# Nanobody substitutions at a MazG-domain interface

The target was the NTP pyrophosphohydrolase MazG putative catalytic core domain-containing protein from a Gammaproteobacteria bacterium.

Target sequence: MTFAKEWKTVQAKIHKNAVDRGFWDNERNEGELIALIHSELSEGLEALRKDLDDDKVPEFKGIEAELADAVIRIMDYAEGYNYRVVEAIEAKMAMNKTRERMHGKKF

Starting nanobody, numbered sequentially along the chain: QVQLVESGGGLVQAGGSLRLSCAASGSISSNYGAGWYRQAPGKQRELVAAITGSDIIIYADSVKGRFTLSRDNAKNTVYLQMNSLKPEDTAVYYCNVRQGGNYWGQGTQVTVSS

Folding the sequences together gives this model.
Amino acid sequence: MTFAKEWKTVQAKIHKNAVDRGFWDNERNEGELIALIHSELSEGLEALRKDLDDDKVPEFKGIEAELADAVIRIMDYAEGYNYRVVEAIEAKMAMNKTRERMHGKKF
Amino acid sequence: QVQLVESGGGLVQAGGSLRLSCAASGSISSNYGAGWYRQAPGKQRELVAAITGSDIIIYADSVKGRFTLSRDNAKNTVYLQMNSLKPEDTAVYYCNVRQGGNYWGQGTQVTVSS
């Protein structure tokens, strides 16, 4: 199994759960979906400021849980709108590796 | 760029059947997301049936067992077979395609008389 195939399997499971819970019953607003991803990152920032553990899965730091929530929202959104996020990740990784070699001092 | 052409709507008696078609043209991948939504006057546009790029097929509870979604990838066409139609199924039905963007048809009226 490739990374992309495994990612898409998880993405589909995440989306099915969101659909079963009624979140896709009505037409979605993509701006709202983006805002909800931002909200998870904002909660992650708050967790860093306060050094919080997660309320529901306390074996993780709050920032770890909020980053996971953001990724879950990205995967749900990508499945609902058929955006090729994992393919884009792989393409961007390959591009960045080549650019670093060509530039030498890039980060 | 994706263009959608809807057909198959109309007036039908309760208990009857209609088949909606949505032909997509332009730059279409083999794994596009597609479906049907409907909107009755004064109501929010609601899901009827959809299929995702991962082949998850989803039906609204109100249409399960009566409506069947299918997709013919060779023709880039999505079908909605609507059986046992009820007056509450009356709405404008919109085809939706999701592929790097969110594309909507112009809508087709379905009217179910009692």

All structures and binding outcomes described here were computational predictions, and none was tested by experiment.

## CDR3 and CDR1 near target Tyr81 and Asn82

The first round changed the binder's glutamine 99 to aspartate, in CDR3, and scored above the starting design. Gln99 had only grazed target Tyr81 and Asn82, whereas Asp99 hydrogen-bonded to Asn82, plausibly because a carboxylate is a good acceptor. This variant became the template, the best design so far and the basis for further substitutions.

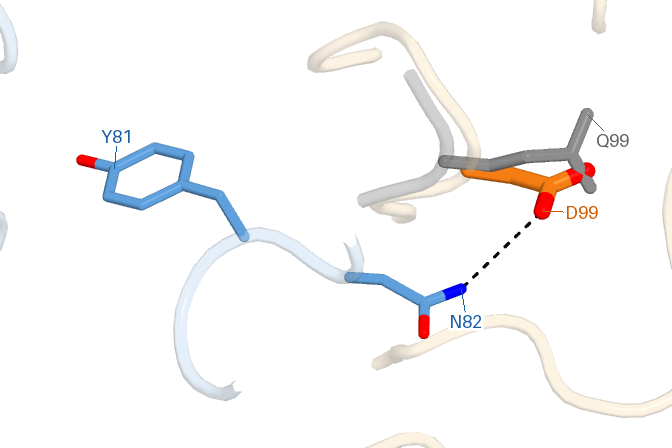
Glutamine 99 to aspartate near Tyr81 and Asn82, with the old side chain gray, the new one orange and target residues blue. Dashes in these pictures mark polar contacts in a single prediction; the text counts only contacts that most of the models share.

Changing the adjacent arginine 98 to tyrosine was expected to reduce affinity sharply. Arg98 had hydrogen-bonded to the backbone of target Gly80, packed against Tyr81 and formed a backbone hydrogen bond with Asn82. Tyrosine lay against Gly80 and Tyr81 but made neither bond, suggesting that packing alone was insufficient.

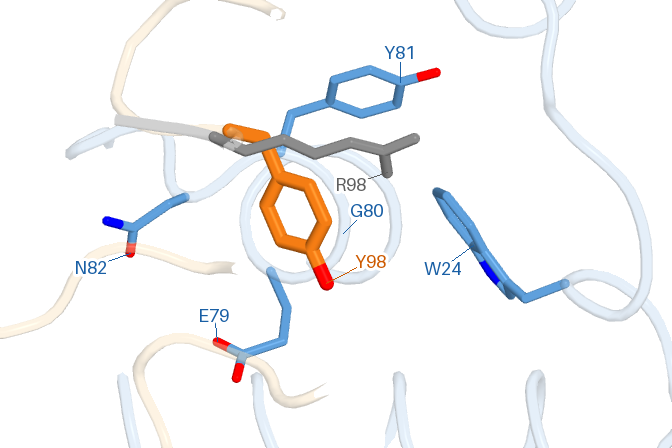
Arginine 98 to tyrosine beside target Gly80, Tyr81 and Asn82.

In CDR1, asparagine 31 to glycine scored below the template. A backbone hydrogen bond to target Asn82 gave way to marginal contact, perhaps because glycine made the loop more flexible.

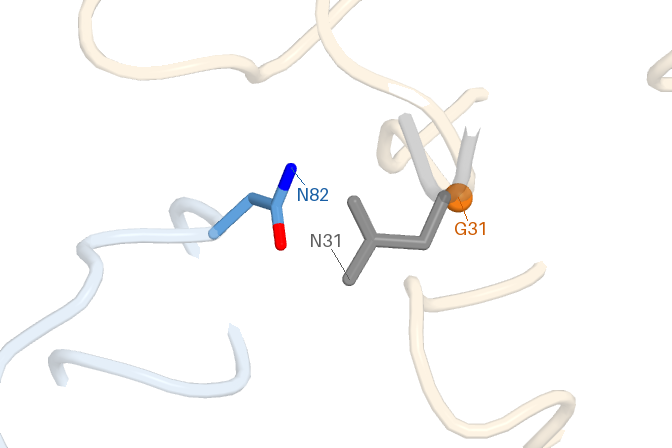
Asparagine 31 to glycine beside target Asn82.

Tyrosine 32 to asparagine, one position along, scored about level with the template and was not retained. Both residues merely brushed target Asn82, so the ring seemed to contribute little.

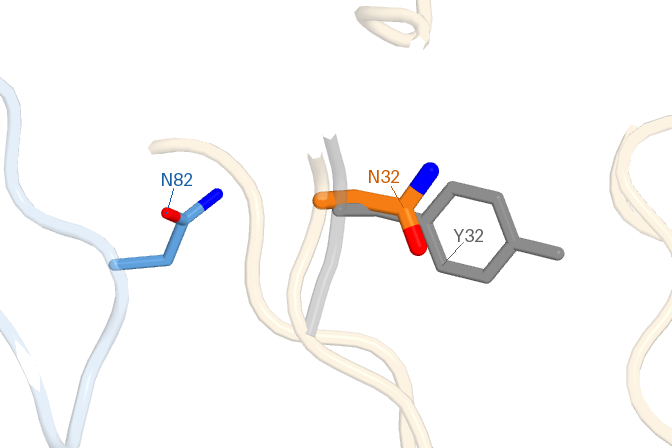
Tyrosine 32 to asparagine near target Asn82.

The substitution of arginine 98 to isoleucine was expected to reduce affinity. Isoleucine still packed against target Tyr81, but the hydrogen bonds to Gly80 and Asn82 disappeared, as did the contact between the binder's framework Trp104 and target Glu27. Hydrophobic contact again appeared unable to replace polar bonding.

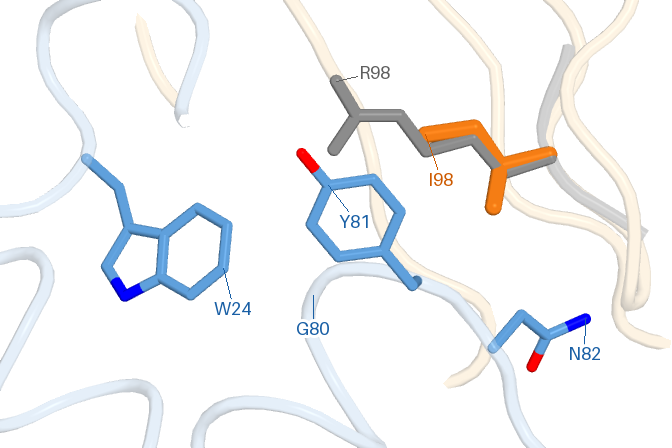
Arginine 98 to isoleucine beside target Gly80, Tyr81 and Asn82.

With arginine 98 to tryptophan, the design scored far below the template. No reliable binding arrangement emerged, leaving no contacts to interpret, although a rigid indole would be unlikely to mimic arginine's flexible reach to Gly80.

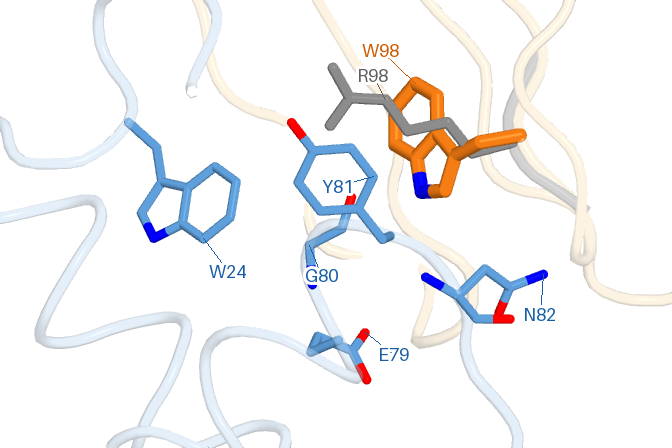
Arginine 98 to tryptophan, with the variant overlaid on the template's pose near target Gly80, Tyr81 and Asn82.

## The three loops along target Ala12–Val19 and Glu79–Arg84

Serine 54 to valine, in CDR2, was expected to reduce affinity. Ser54 had bonded to target Glu79 through both backbone and side chain, while valine, lacking a hydroxyl, only skimmed Ala12. A new backbone hydrogen bond between binder Gly100 and target Tyr81 apparently did not compensate.

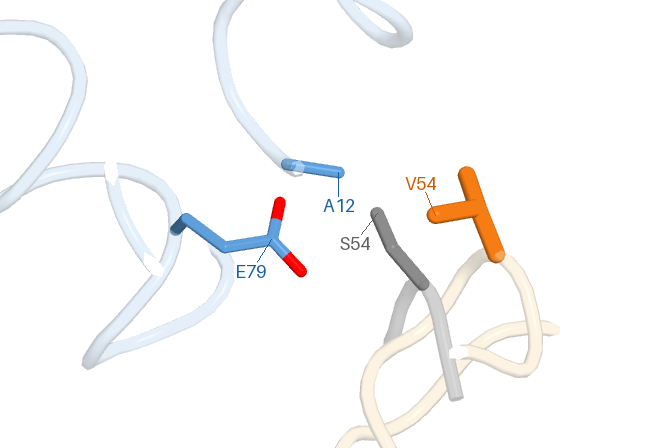
Serine 54 to valine near target Ala12 and Glu79.

The CDR1 substitution glycine 33 to alanine was expected to enhance affinity and was carried forward in the template. The added methyl group turned a faint contact with target Asn82 into packing. Elsewhere, the binder's framework Arg45 gained a backbone hydrogen bond with target Glu27, while Asp99 lost its bond to Asn82, so the benefit may not have been purely local.

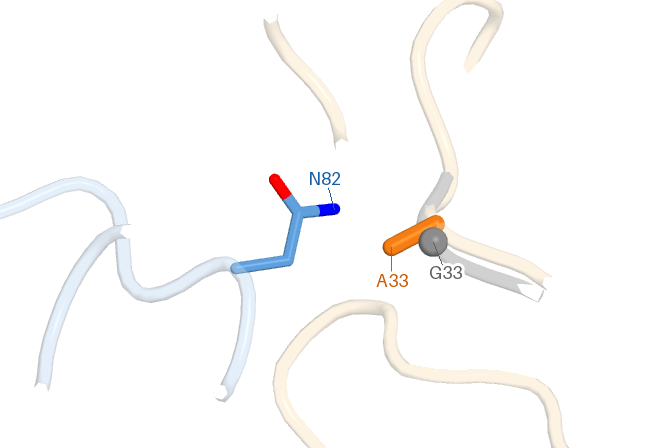
Glycine 33 to alanine beside target Asn82.

Isoleucine 58 to tyrosine, in CDR2, left predicted affinity essentially unchanged and was set aside. Tyrosine preserved the packing against target Val19 and added a hydrogen bond to His15 in the same helix. The contacts did not explain why that bond brought no gain.

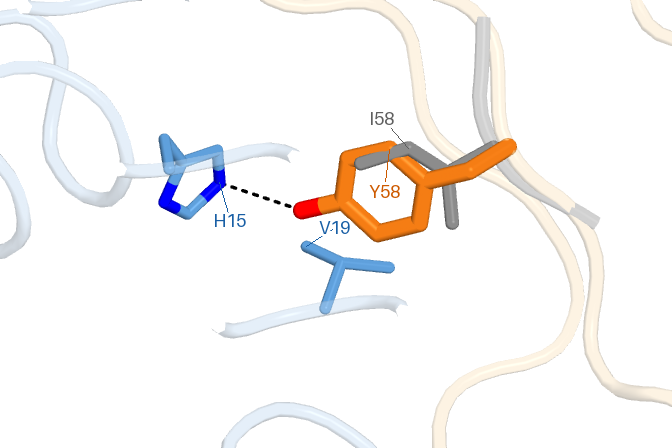
Isoleucine 58 to tyrosine beside target His15 and Val19.

In CDR3, glycine 100 to phenylalanine scored far below the template. Glycine had lain at the margins of target Asn82 and Tyr83. The new ring packed against Arg84 instead, and binder Arg45 lost its backbone bond to Glu27. The loop may have needed glycine's small size or conformational freedom.

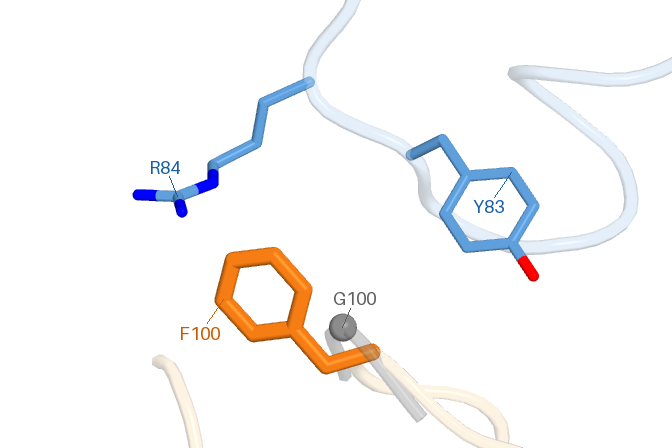
Glycine 100 to phenylalanine near target Tyr83 and Arg84.

When alanine 33 to tyrosine was tried, the design scored roughly level with the template, and alanine stayed. Both side chains packed against target Asn82, suggesting that the site tolerated a ring but needed no more than a methyl group.

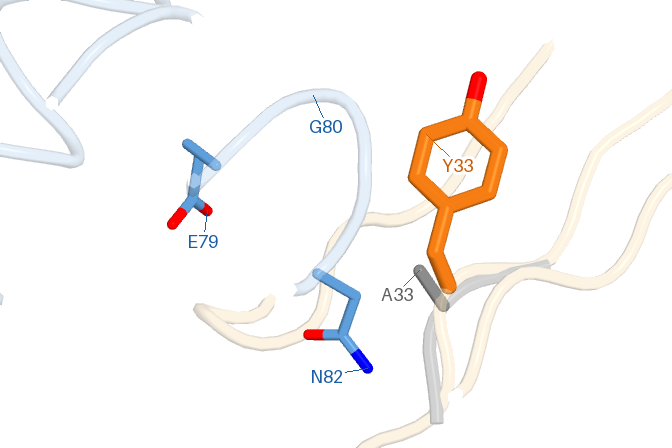
Alanine 33 to tyrosine near target Glu79, Gly80 and Asn82.

Isoleucine 56 to glutamine, in CDR2, scored above the template and replaced it. Glutamine kept isoleucine's packing against target Ala12 and added hydrogen bonds to the Ala12 backbone and to Glu79. An amide on a flexible chain could thus bridge two target helices, which probably outweighed the loss of binder Ser54's backbone bond to Glu79.

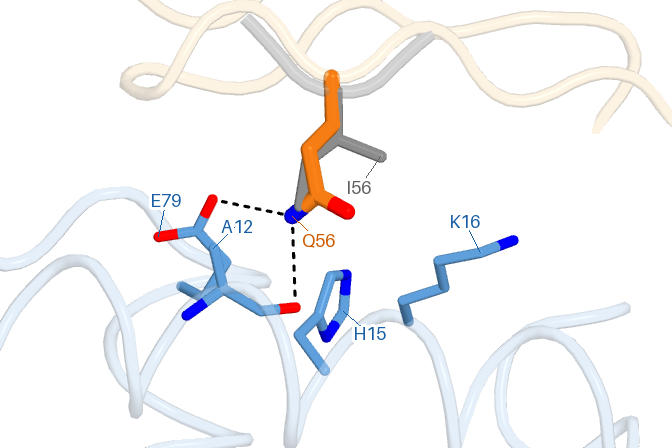
Isoleucine 56 to glutamine among target Ala12, His15, Lys16 and Glu79.

## CDR3, CDR2 and the framework contacts

The charge reversal arginine 98 to glutamate was expected to reduce affinity greatly. The nanobody adopted a different pose, in which Glu98 formed a salt bridge with target Lys97 in place of the contacts with Gly80, Tyr81 and Asn82. A carboxylate cannot donate a hydrogen bond to a backbone carbonyl, which may explain why the original arrangement was lost.

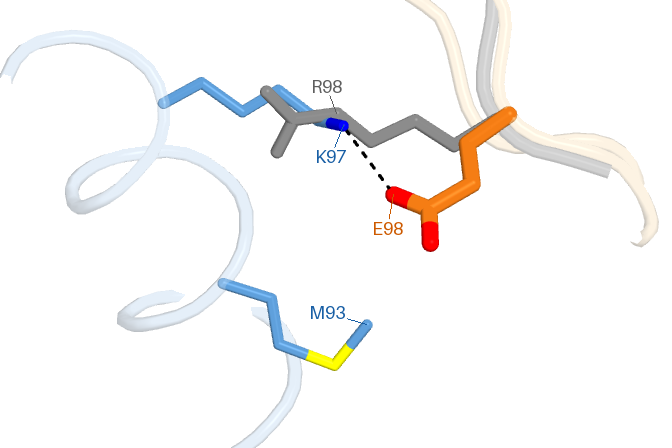
Arginine 98 to glutamate near target Met93 and Lys97, with the template overlaid on the new pose.

Isoleucine 58 to arginine scored below the template. Packing against target Val19 persisted, but in the binder's framework Gln44 lost a hydrogen bond to target Asn26, and Arg45 ceased to pack against Glu27. Since isoleucine and tyrosine had performed alike, a charged residue may have been less suited to this nonpolar contact.

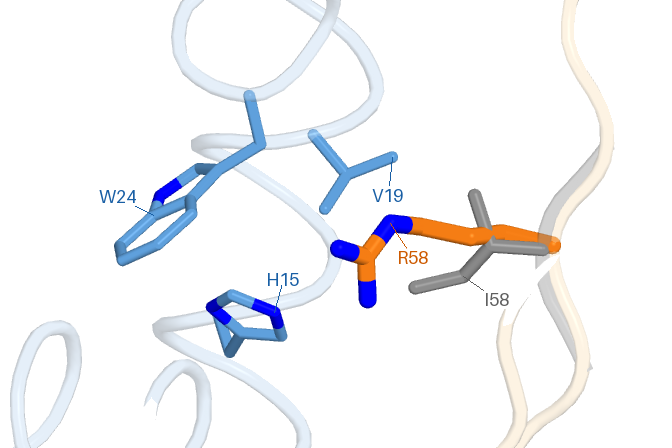
Isoleucine 58 to arginine near target His15, Val19 and Trp24.

For glycine 53 to tyrosine, in CDR2, a large reduction in affinity was expected. Glycine had made only glancing contact with target Asn82, and the variant could not be placed on the target with confidence. A ring may have crowded the loop between binder Thr52 and Ser54, both partners of Glu79.

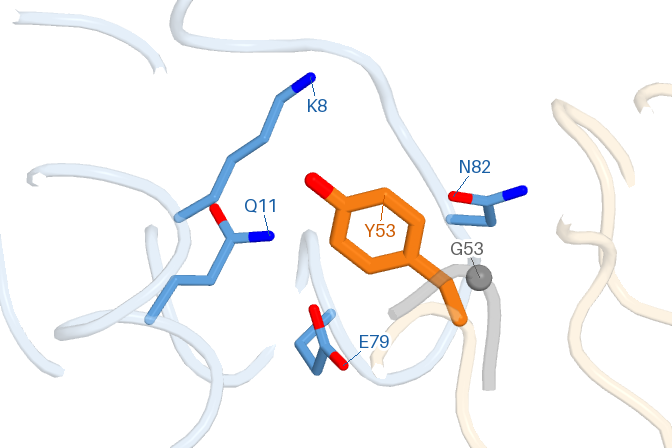
Glycine 53 to tyrosine near target Lys8, Gln11, Glu79 and Asn82.

Asparagine 102 to methionine, in CDR3, scored far below the template. Asn102 had packed against target Tyr81, whereas methionine scarcely met Tyr81 or Glu27. Binder Gln44 also lost its bond and packing with Asn26, and Arg45 its packing with Glu27, suggesting that the longer side chain disturbed the framework's fit.

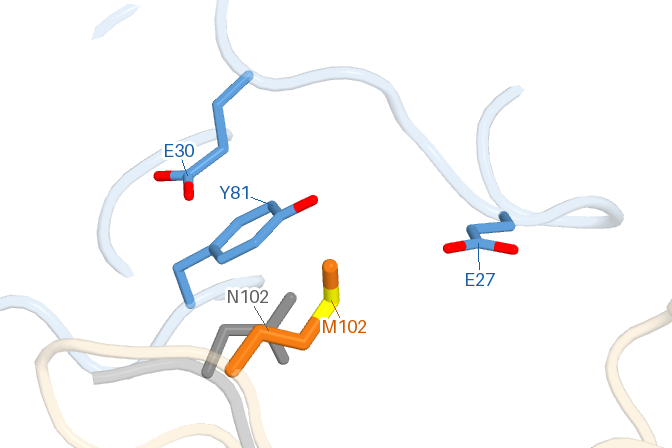
Asparagine 102 to methionine near target Glu27, Glu30 and Tyr81.

## The interface as a whole

The best design combined glutamine 99 to aspartate, glycine 33 to alanine and isoleucine 56 to glutamine. It scored far above the starting nanobody, although its interface was predicted with only moderate confidence.

Final sequence: QVQLVESGGGLVQAGGSLRLSCAASGSISSNYAAGWYRQAPGKQRELVAAITGSDQIIYADSVKGRFTLSRDNAKNTVYLQMNSLKPEDTAVYYCNVRDGGNYWGQGTQVTVSS

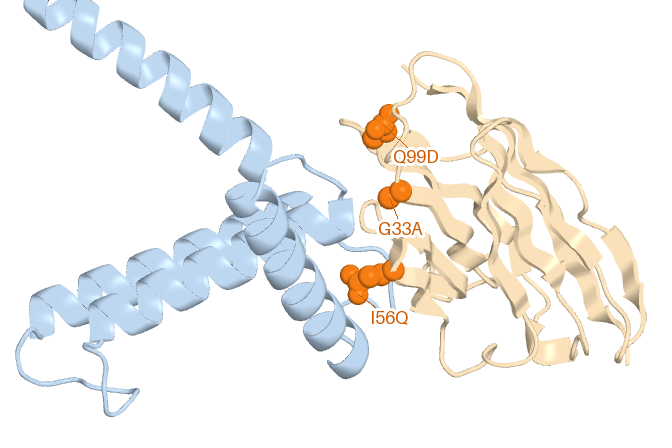
The final complex, with the target pale blue, the binder pale orange and the side chains that differ from the start as orange spheres.

The predictions favored a binder that met target Gly80, Tyr81 and Asn82 with Arg98, which combined packing with hydrogen bonding and outperformed every replacement tried. Around it they favored Asn102 against Tyr81, and Asn31 and a packing residue at position 33 against Asn82. Asp99 was preferred to glutamine, although its hydrogen bond did not persist.

Target Glu79 was best served by neutral hydrogen-bond donors, namely binder Thr52, Ser54 and Gln56, with the glutamine also reaching Ala12. Val19 suited isoleucine or tyrosine at binder position 58. Framework residues Gln44, Arg45, Leu47 and Trp104 held the target's Asp25–Glu27 loop, including a salt bridge from Arg45 to Glu27, but were not themselves varied.

The predictions disfavored aromatic rings in place of binder Gly53 and Gly100, any tested replacement of Arg98, glycine at 31, valine at 54, arginine at 58 and methionine at 102.